Engineer: The target is an archaeal LAGLIDADG homing endonuclease domain-containing protein.

Target sequence: MGGRLNKSIKNRQIYVYSSSHLTPTERVKFFYALKGRNGKPGILDTTQSVFFAKSVLSVLPAQFEEIEQFLKEWNCKFYIKKIKSSNKPTHALIRYSTTHMNSTERVKFVYAVHGRGSSEGFLRDKEILAKTALFVSIKKLAEIKKFFGSWNCELLIEEVEASE

Starting minibinder: MLPMLDLIEAMEGLIAEALQSKSPEWRKAAKEQQVVMNKVKALLKKYGTTEHPETKAMIEIFHAGNDRVLKLADQQ

Modelled complex:
């Protein structure tokens, strides 16, 4: 078991999936299949995959096929970002939370992040993986910290090298 | 599409709060904006994109109403 998670293996894939096609009942079943329940392991436990954020998984190479099969069995659309650990990172994988914001703040924040009509927001569509998860050029990291800091958001940041 | 879905979710929260307000003006704006938001949701479901001309026109109305609801929120 330990040998399959060899520390020298640095490649990963970030799976960004949608569950919006699922009914409320199906989403509960999907969540339990994904994360487990009552001592019964879910797919993330059995593959030792990381739940980075809602709709965003980090998966090691040995587990790509099993995770993709799982998502396909649930009819989830998904796309992949290929990354690796590096001392010369090119990108940052970022998670943030807005749970500290009241309703007015959340609307203002969404406008600041995404913009509206002809007014550009802080982030580009390509930088957004999911509601609270980003994939950005390392060159933008200082601006990201400043922007999210001004909104009192703490960040979880992982610097990575993007693979083409 | 994801930016608009995020905005709709945030506005659902703000509208819900405004509908419970003691301010008749804020409640009225929220009720009107609920109707607009429902139209945006329907157009997004129908066309599957924010780029259809009918959807773009309704989104601009949605933004204008959001500004009004926000302005009233700031007065609370």
């Amino acid at each position: 078991m330990g040998g399959r998670l060899n520390k020298s293996i640095k490649n990963r894939q970030i799976y960004v999936y949608s569950s919006s096609h699922l009914t409320p009942t199906e989403r509960v079943k999907f969540f339990y299949a994904l994360k487990g329940r009552n001592g019964k392991p879910g797919i993330l436990d059995t593959t030792q995959s990381v739940f980075f954020a809602k709709s965003v998984l980090s998966v090691l190479p040995a587990q790509f096929e099993e995770i993709e099969q799982f998502l396909k069995e649930w009819n989830c659309k998904f796309y992949i970002k290929k990354i690796k650990s590096s001392n010369k990172p090119t990108h940052a994988l970022i998670r943030y939370s807005t749970t500290h914001m009241n309703s007015t703040e959340r609307v203002k924040f969404v406008y600041a992040v995404h913009g509206r009509g002809s007014s550009e927001g802080f982030l580009r569509d390509k930088e957004i993986l999911a509601k609270t998860a980003l994939f950005v050029s390392i060159k933008k990291l200082a601006e990201i910290k400043k922007f999210f800091g001004s909104w009192n958001c703490e960040l979880l940041i992982e610097e990575v090298e993007a693979s083409e | 599409m994801l930016p608009m879905l995020d905005l709709i979710e945030a506005m659902e929260g703000l509208i819900a709060e405004a509908l419970q307000s003691k301010s008749p003006e804020w409640r009225k704006a929220a009720k009107e904006q609920q109707v607009v938001m429902n139209k945006v949701k329907a157009l997004l479901k129908k066309y599957g994109t924010t780029e259809h001309p009918e959807t773009k026109a309704m989104i601009e109305i949605f933004h204008a109403g959001n500004d009004r609801v926000l302005k009233l929120a700031d007065q609370q």

Analyst: All structures and binding effects discussed here are computed predictions, not laboratory measurements.

Engineer: The first round is p.Pro3Glu, in the binder's helix 1, where proline rests against the target's His114. What happens?

Analyst: It is predicted to be severely damaging, leaving no reliable binding pose. The target's nearby Asp125 may repel the new negative charge.

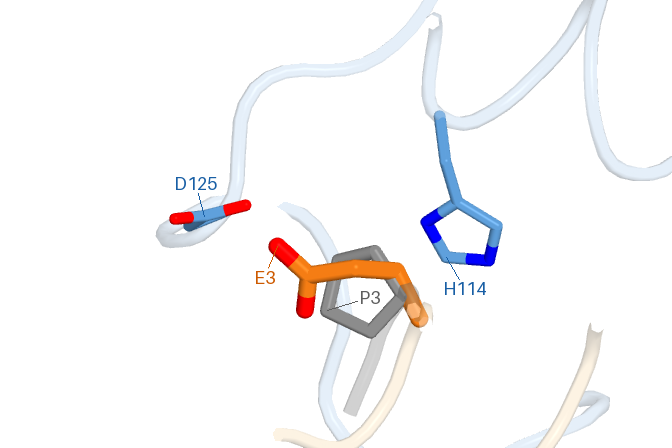
p.Pro3Glu near target His114 and Asp125, with the old side chain gray, the new one orange and target residues blue. Each close-up shows one of several predicted models, with close polar atoms joined by dashes; only those that persist from model to model count as bonds in the text.

Engineer: And p.Glu9Asp/p.Asp67Ser? Glu9 forms a salt bridge with target Lys131, and Asp67, in helix 3, with target Arg116.

Analyst: This is a better predicted binder and becomes the parent. Asp9 keeps its bridge, Ser67 hydrogen-bonds to Arg116, and binder His63 gains a backbone hydrogen bond with that arginine. The shorter side chains may allow a closer fit, though neither can be credited alone.

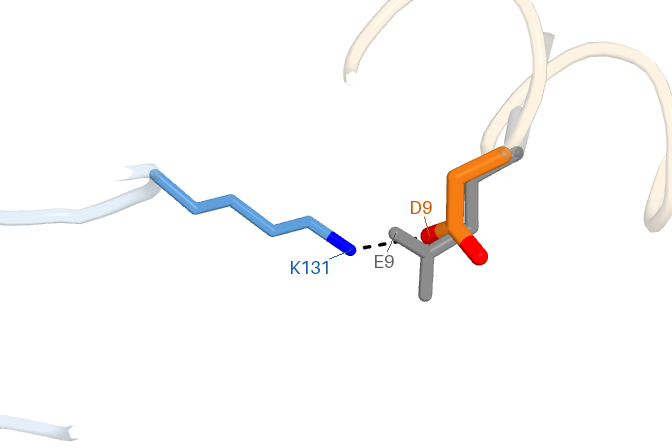
p.Glu9Asp with target Lys131.

Engineer: What about p.Pro3Glu/p.Lys41Glu? Pro3 meets target His114, while Lys41, in helix 2, has no lasting target contact.

Analyst: The calculation strongly disfavors it and cannot place the binder reliably. Glu3 did the same alone, so it is the likely cause.

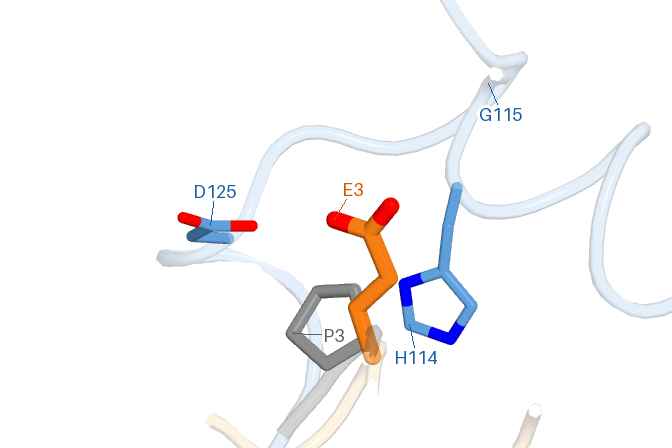
p.Pro3Glu near target His114, Gly115 and Asp125.

Engineer: Next is p.Asp6Gln/p.Ala10Gln. Asp6 hydrogen-bonds to target His114 and touches Val110 and Lys131; Ala10 lies against target Arg106 and Val107.

Analyst: The pair is predicted to be tolerated, ranking level with the parent, which stays. Gln6 keeps the His114 bond and Lys131 contact, and Gln10 has alanine's partners, so neutral amides seem to fit without adding much.

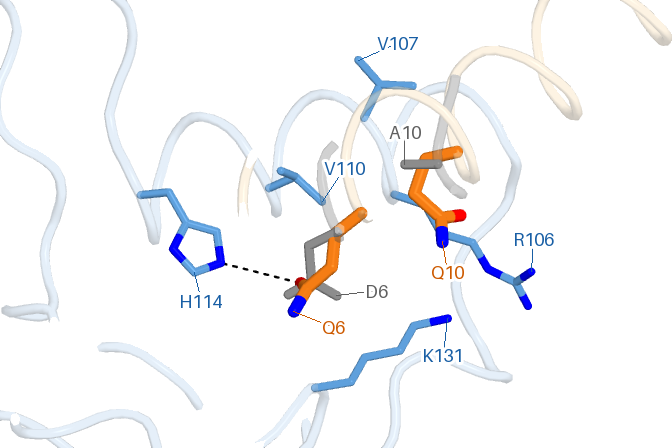
p.Asp6Gln/p.Ala10Gln with target Arg106, Val107, Val110, His114 and Lys131.

Engineer: How does p.Leu2Ala/p.Asp6Glu fare? Leu2 touches target Ala130, and Asp6 sits among target Val110, His114 and Lys131.

Analyst: It ranks about the same and is not kept. Glu6 reproduces aspartate's contacts, while Ala2 no longer reaches the target, suggesting that Leu2 contributes little.

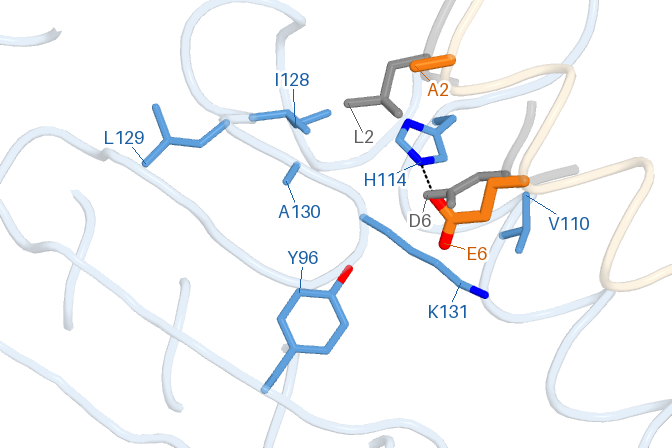
p.Leu2Ala/p.Asp6Glu with target Val110, His114, Ala130 and Lys131.

Engineer: Consider p.Ala10Lys/p.Asp74Glu. Ala10 faces target Arg106 and Val107, and Asp74, in helix 3, pairs with target Lys108.

Analyst: That design is predicted to bind worse. Glu74 keeps the salt bridge and Lys10 also reaches target Val110, but binder Asp6 loses its bond to His114 and Asp9 its bridge to Lys131. A long, positive side chain beside Arg106 may nudge helix 1 out of position.

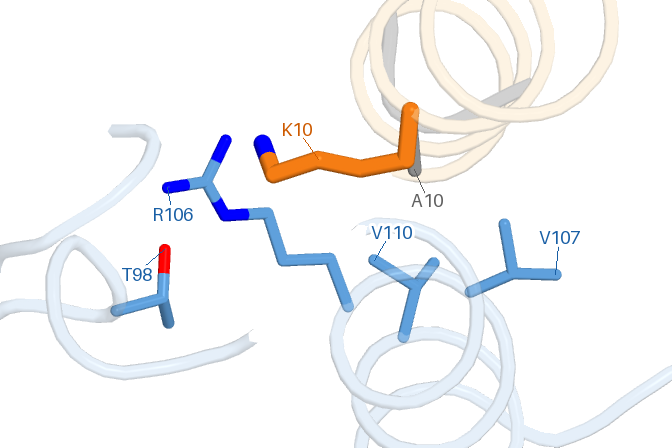
p.Ala10Lys with target Arg106, Val107 and Val110.

Engineer: What comes of p.Pro3Lys/p.Gln33Asn? Pro3 leans on target His114; Gln33, in helix 2, has no regular partner on the target.

Analyst: The combination is predicted to be advantageous and becomes the parent. Lys3 retains His114, reaches target Ile128 and forms a salt bridge with Asp125, while binder Asp6 settles against His114. Asn33 stays off the interface, so charge pairing by Lys3 is the likelier explanation, consistent with the glutamate results.

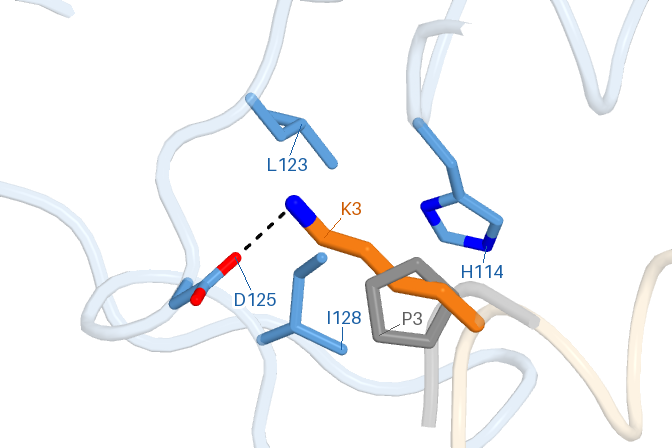
p.Pro3Lys with target His114, Asp125 and Ile128.

Engineer: Then p.Leu14His/p.Leu70Ala? Leu14, in helix 1, contacts target Ser103 and Val107; Leu70, in helix 3, covers target Val107 and Tyr111.

Analyst: It ranks far worse, with no dependable pose. A polar ring and a shortened side chain probably spoil the hydrophobic cover around Val107, though their shares cannot be separated.

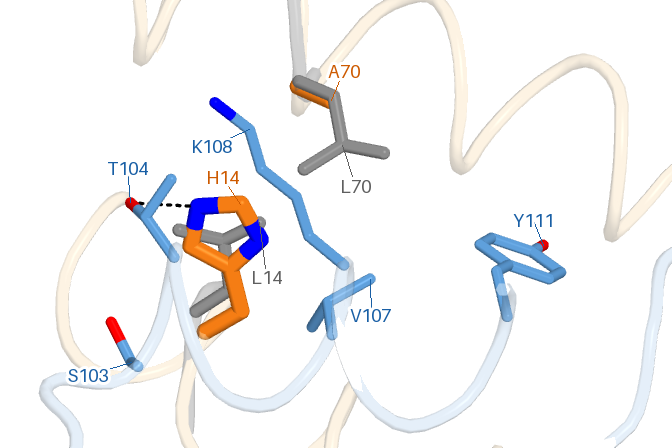
p.Leu14His/p.Leu70Ala near target Ser103, Val107 and Tyr111.

Engineer: And p.Leu7Glu/p.Leu70Lys? Leu7 nestles against target Val110 and Tyr111, and Leu70 against Val107 and Tyr111.

Analyst: This is a much poorer predicted binder, whose placement is uncertain. Burying charges against that largely nonpolar patch would cost them their surrounding water, a plausible reason.

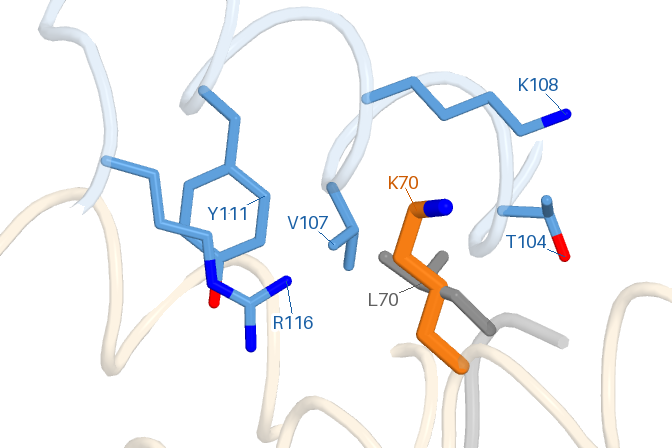
p.Leu70Lys near target Val107, Lys108 and Tyr111.

Engineer: What of p.Asp9Leu/p.Gly13Ser? Asp9 bridges to target Lys131, and Gly13 only grazes target Ser103.

Analyst: The calculation disfavors it. Leu9 touches Lys131 but cannot pair with its charge, and Ser13 still just brushes Ser103. Binder Lys3 also loses target Ile128, and Asp6 loses Val110. The salt bridge may help hold this end of the helix.

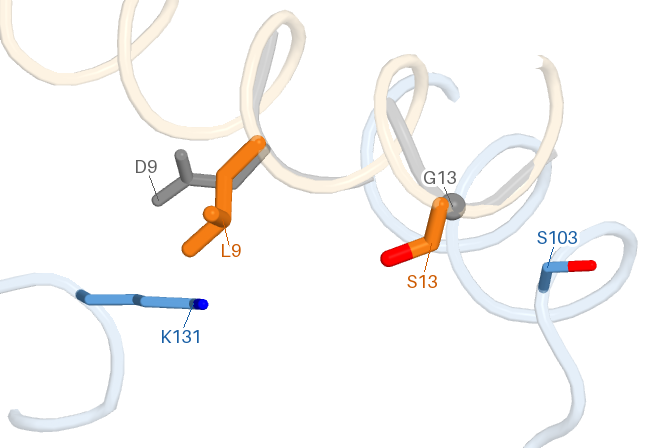
p.Asp9Leu/p.Gly13Ser with target Ser103 and Lys131.

Engineer: Take p.Ala10Asp/p.Asn66Asp. Ala10 adjoins target Arg106 and Val107; Asn66, in helix 3, lies against target Tyr111 and hydrogen-bonds to it.

Analyst: Predicted binding is far worse, and no trustworthy pose emerges. Either carboxylate could be poorly suited to partial burial beside valine or tyrosine.

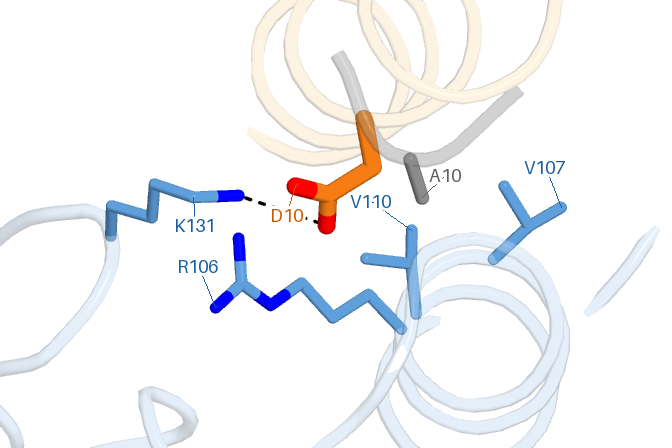
p.Ala10Asp near target Arg106, Val107 and Val110.

Engineer: How about p.Leu2Ile/p.Leu14Gly? Leu2 meets target Ala130, and Leu14 meets target Ser103 and Val107.

Analyst: It ranks much worse, without a credible bound arrangement. Since position 2 accepted alanine, Gly14 is the stronger suspect: glycine removes the hydrophobic contact and tends to loosen helices.

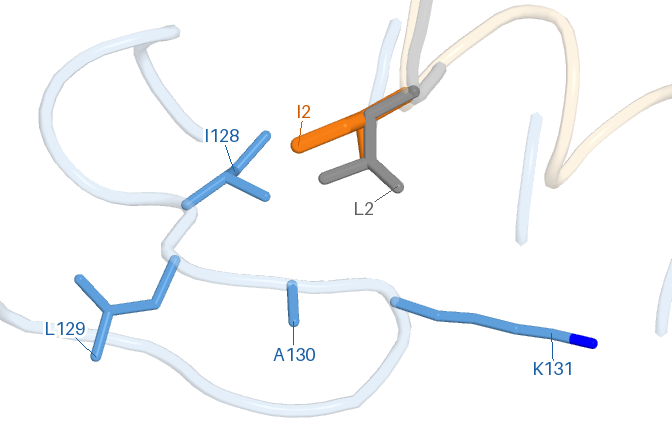
p.Leu2Ile near target Ile128, Ala130 and Lys131.

Engineer: And p.Leu14Tyr alone, replacing that same leucine against target Ser103 and Val107?

Analyst: It is predicted to be highly damaging, and the pose becomes unreliable. This isolates position 14. Taken with histidine and glycine, it suggests the site needs leucine's size and aliphatic shape.

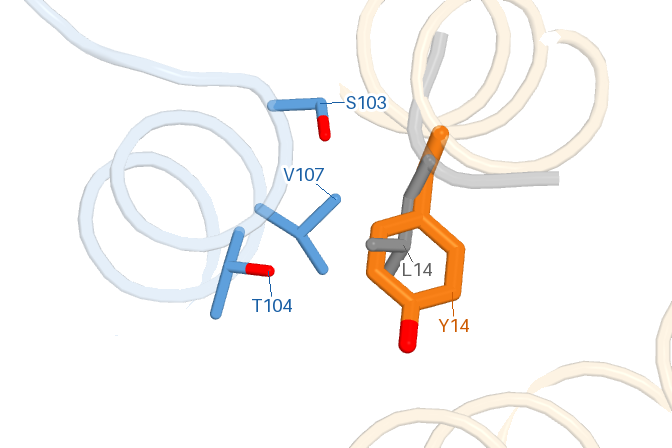
p.Leu14Tyr near target Ser103, Thr104 and Val107.

Engineer: Next, p.Leu2Met/p.Glu60Leu. Leu2 touches target Ala130, while Glu60, in helix 3, skims target Gly117.

Analyst: The ranking is essentially unchanged, so the parent stays. Met2 adds target Ile128, and Leu60 makes no persistent contact. Binder Lys3 loses Ile128, and Asp6 loses its packing with Val110 and His114, so gains and losses may cancel.

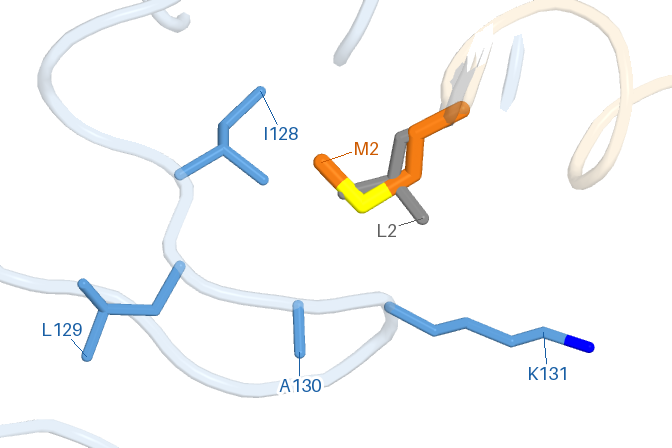
p.Leu2Met with target Ile128 and Ala130.

Engineer: What does p.Ala10Glu/p.Ala64Glu do? Ala10 sits by target Arg106 and Val107; Ala64, in helix 3, makes no consistent target contact.

Analyst: It is strongly disfavored by the calculation. Glu10 adds target Val110 and a salt bridge to Lys131, while Glu64 stays clear. Binder Lys3 loses Ile128 and Asp6 loses Val110, but the contacts do not explain so large a drop. Since glutamine was tolerated at position 10, burying a charge there may be the problem.

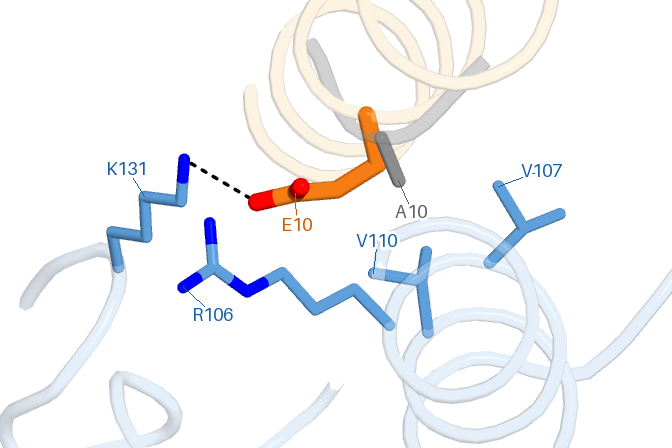
p.Ala10Glu with target Arg106, Val107, Val110 and Lys131.

Engineer: And p.Asp6Ile? Asp6 touches target Val110, His114 and Lys131, and hydrogen-bonds to the histidine.

Analyst: It is predicted to bind far better and becomes the parent. Ile6 keeps the same neighbors while giving up the hydrogen bond. Valine, the histidine ring and lysine's carbon chain apparently offer a surface that suits a hydrophobic group better than aspartate, glutamate or glutamine.

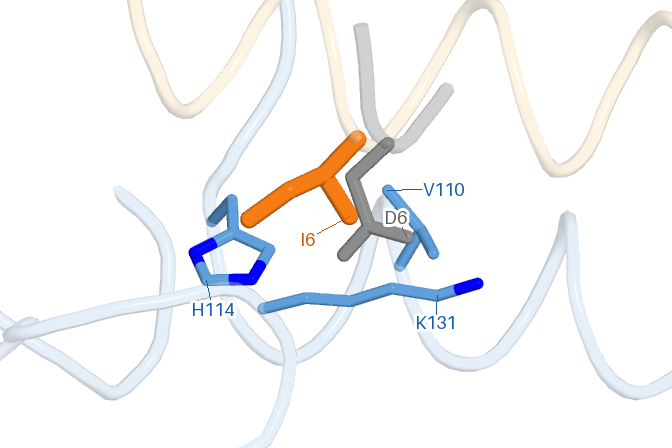
p.Asp6Ile with target Val110, His114 and Lys131.

Engineer: Which design is best overall?

Analyst: That one, carrying p.Pro3Lys/p.Asp6Ile/p.Glu9Asp/p.Gln33Asn/p.Asp67Ser. It ranks far better than the start, with a confidently predicted interface.

Final sequence: MLKMLILIDAMEGLIAEALQSKSPEWRKAAKENQVVMNKVKALLKKYGTTEHPETKAMIEIFHAGNSRVLKLADQQ

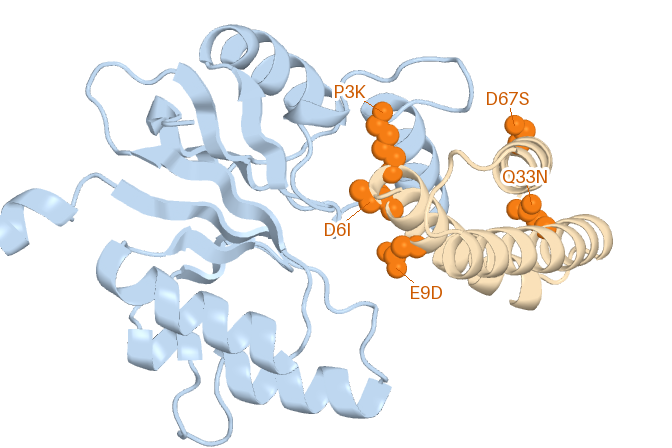
The final complex, with the target pale blue, the binder pale orange and side chains differing from the start as orange spheres.

Engineer: So what does this target want from a binder?

Analyst: The predictions favor a hydrophobic center, with binder Ile6, Leu7, Ala10, Met11, Leu14 and Leu70 covering the target helix bearing Val107, Val110, Tyr111 and His114. Around it, they favor complementary charges: binder Lys3 with target Asp125, Asp9 with Lys131, and Asp74 with Lys108. Hydrogen bonds link binder Glu17 to target Ser103, His63 and Asn66 to Tyr111, and His63 and Ser67 to Arg116, though Met11, Glu17 and His63 were never varied. Binder position 2 appears flexible.

The clearest things to avoid are glutamate at binder position 3 and tyrosine at 14. From paired changes, the predictions also discourage charges at 7, 10, 66 or 70, histidine or glycine at 14, shrinking Leu70, and removing the acid at 9.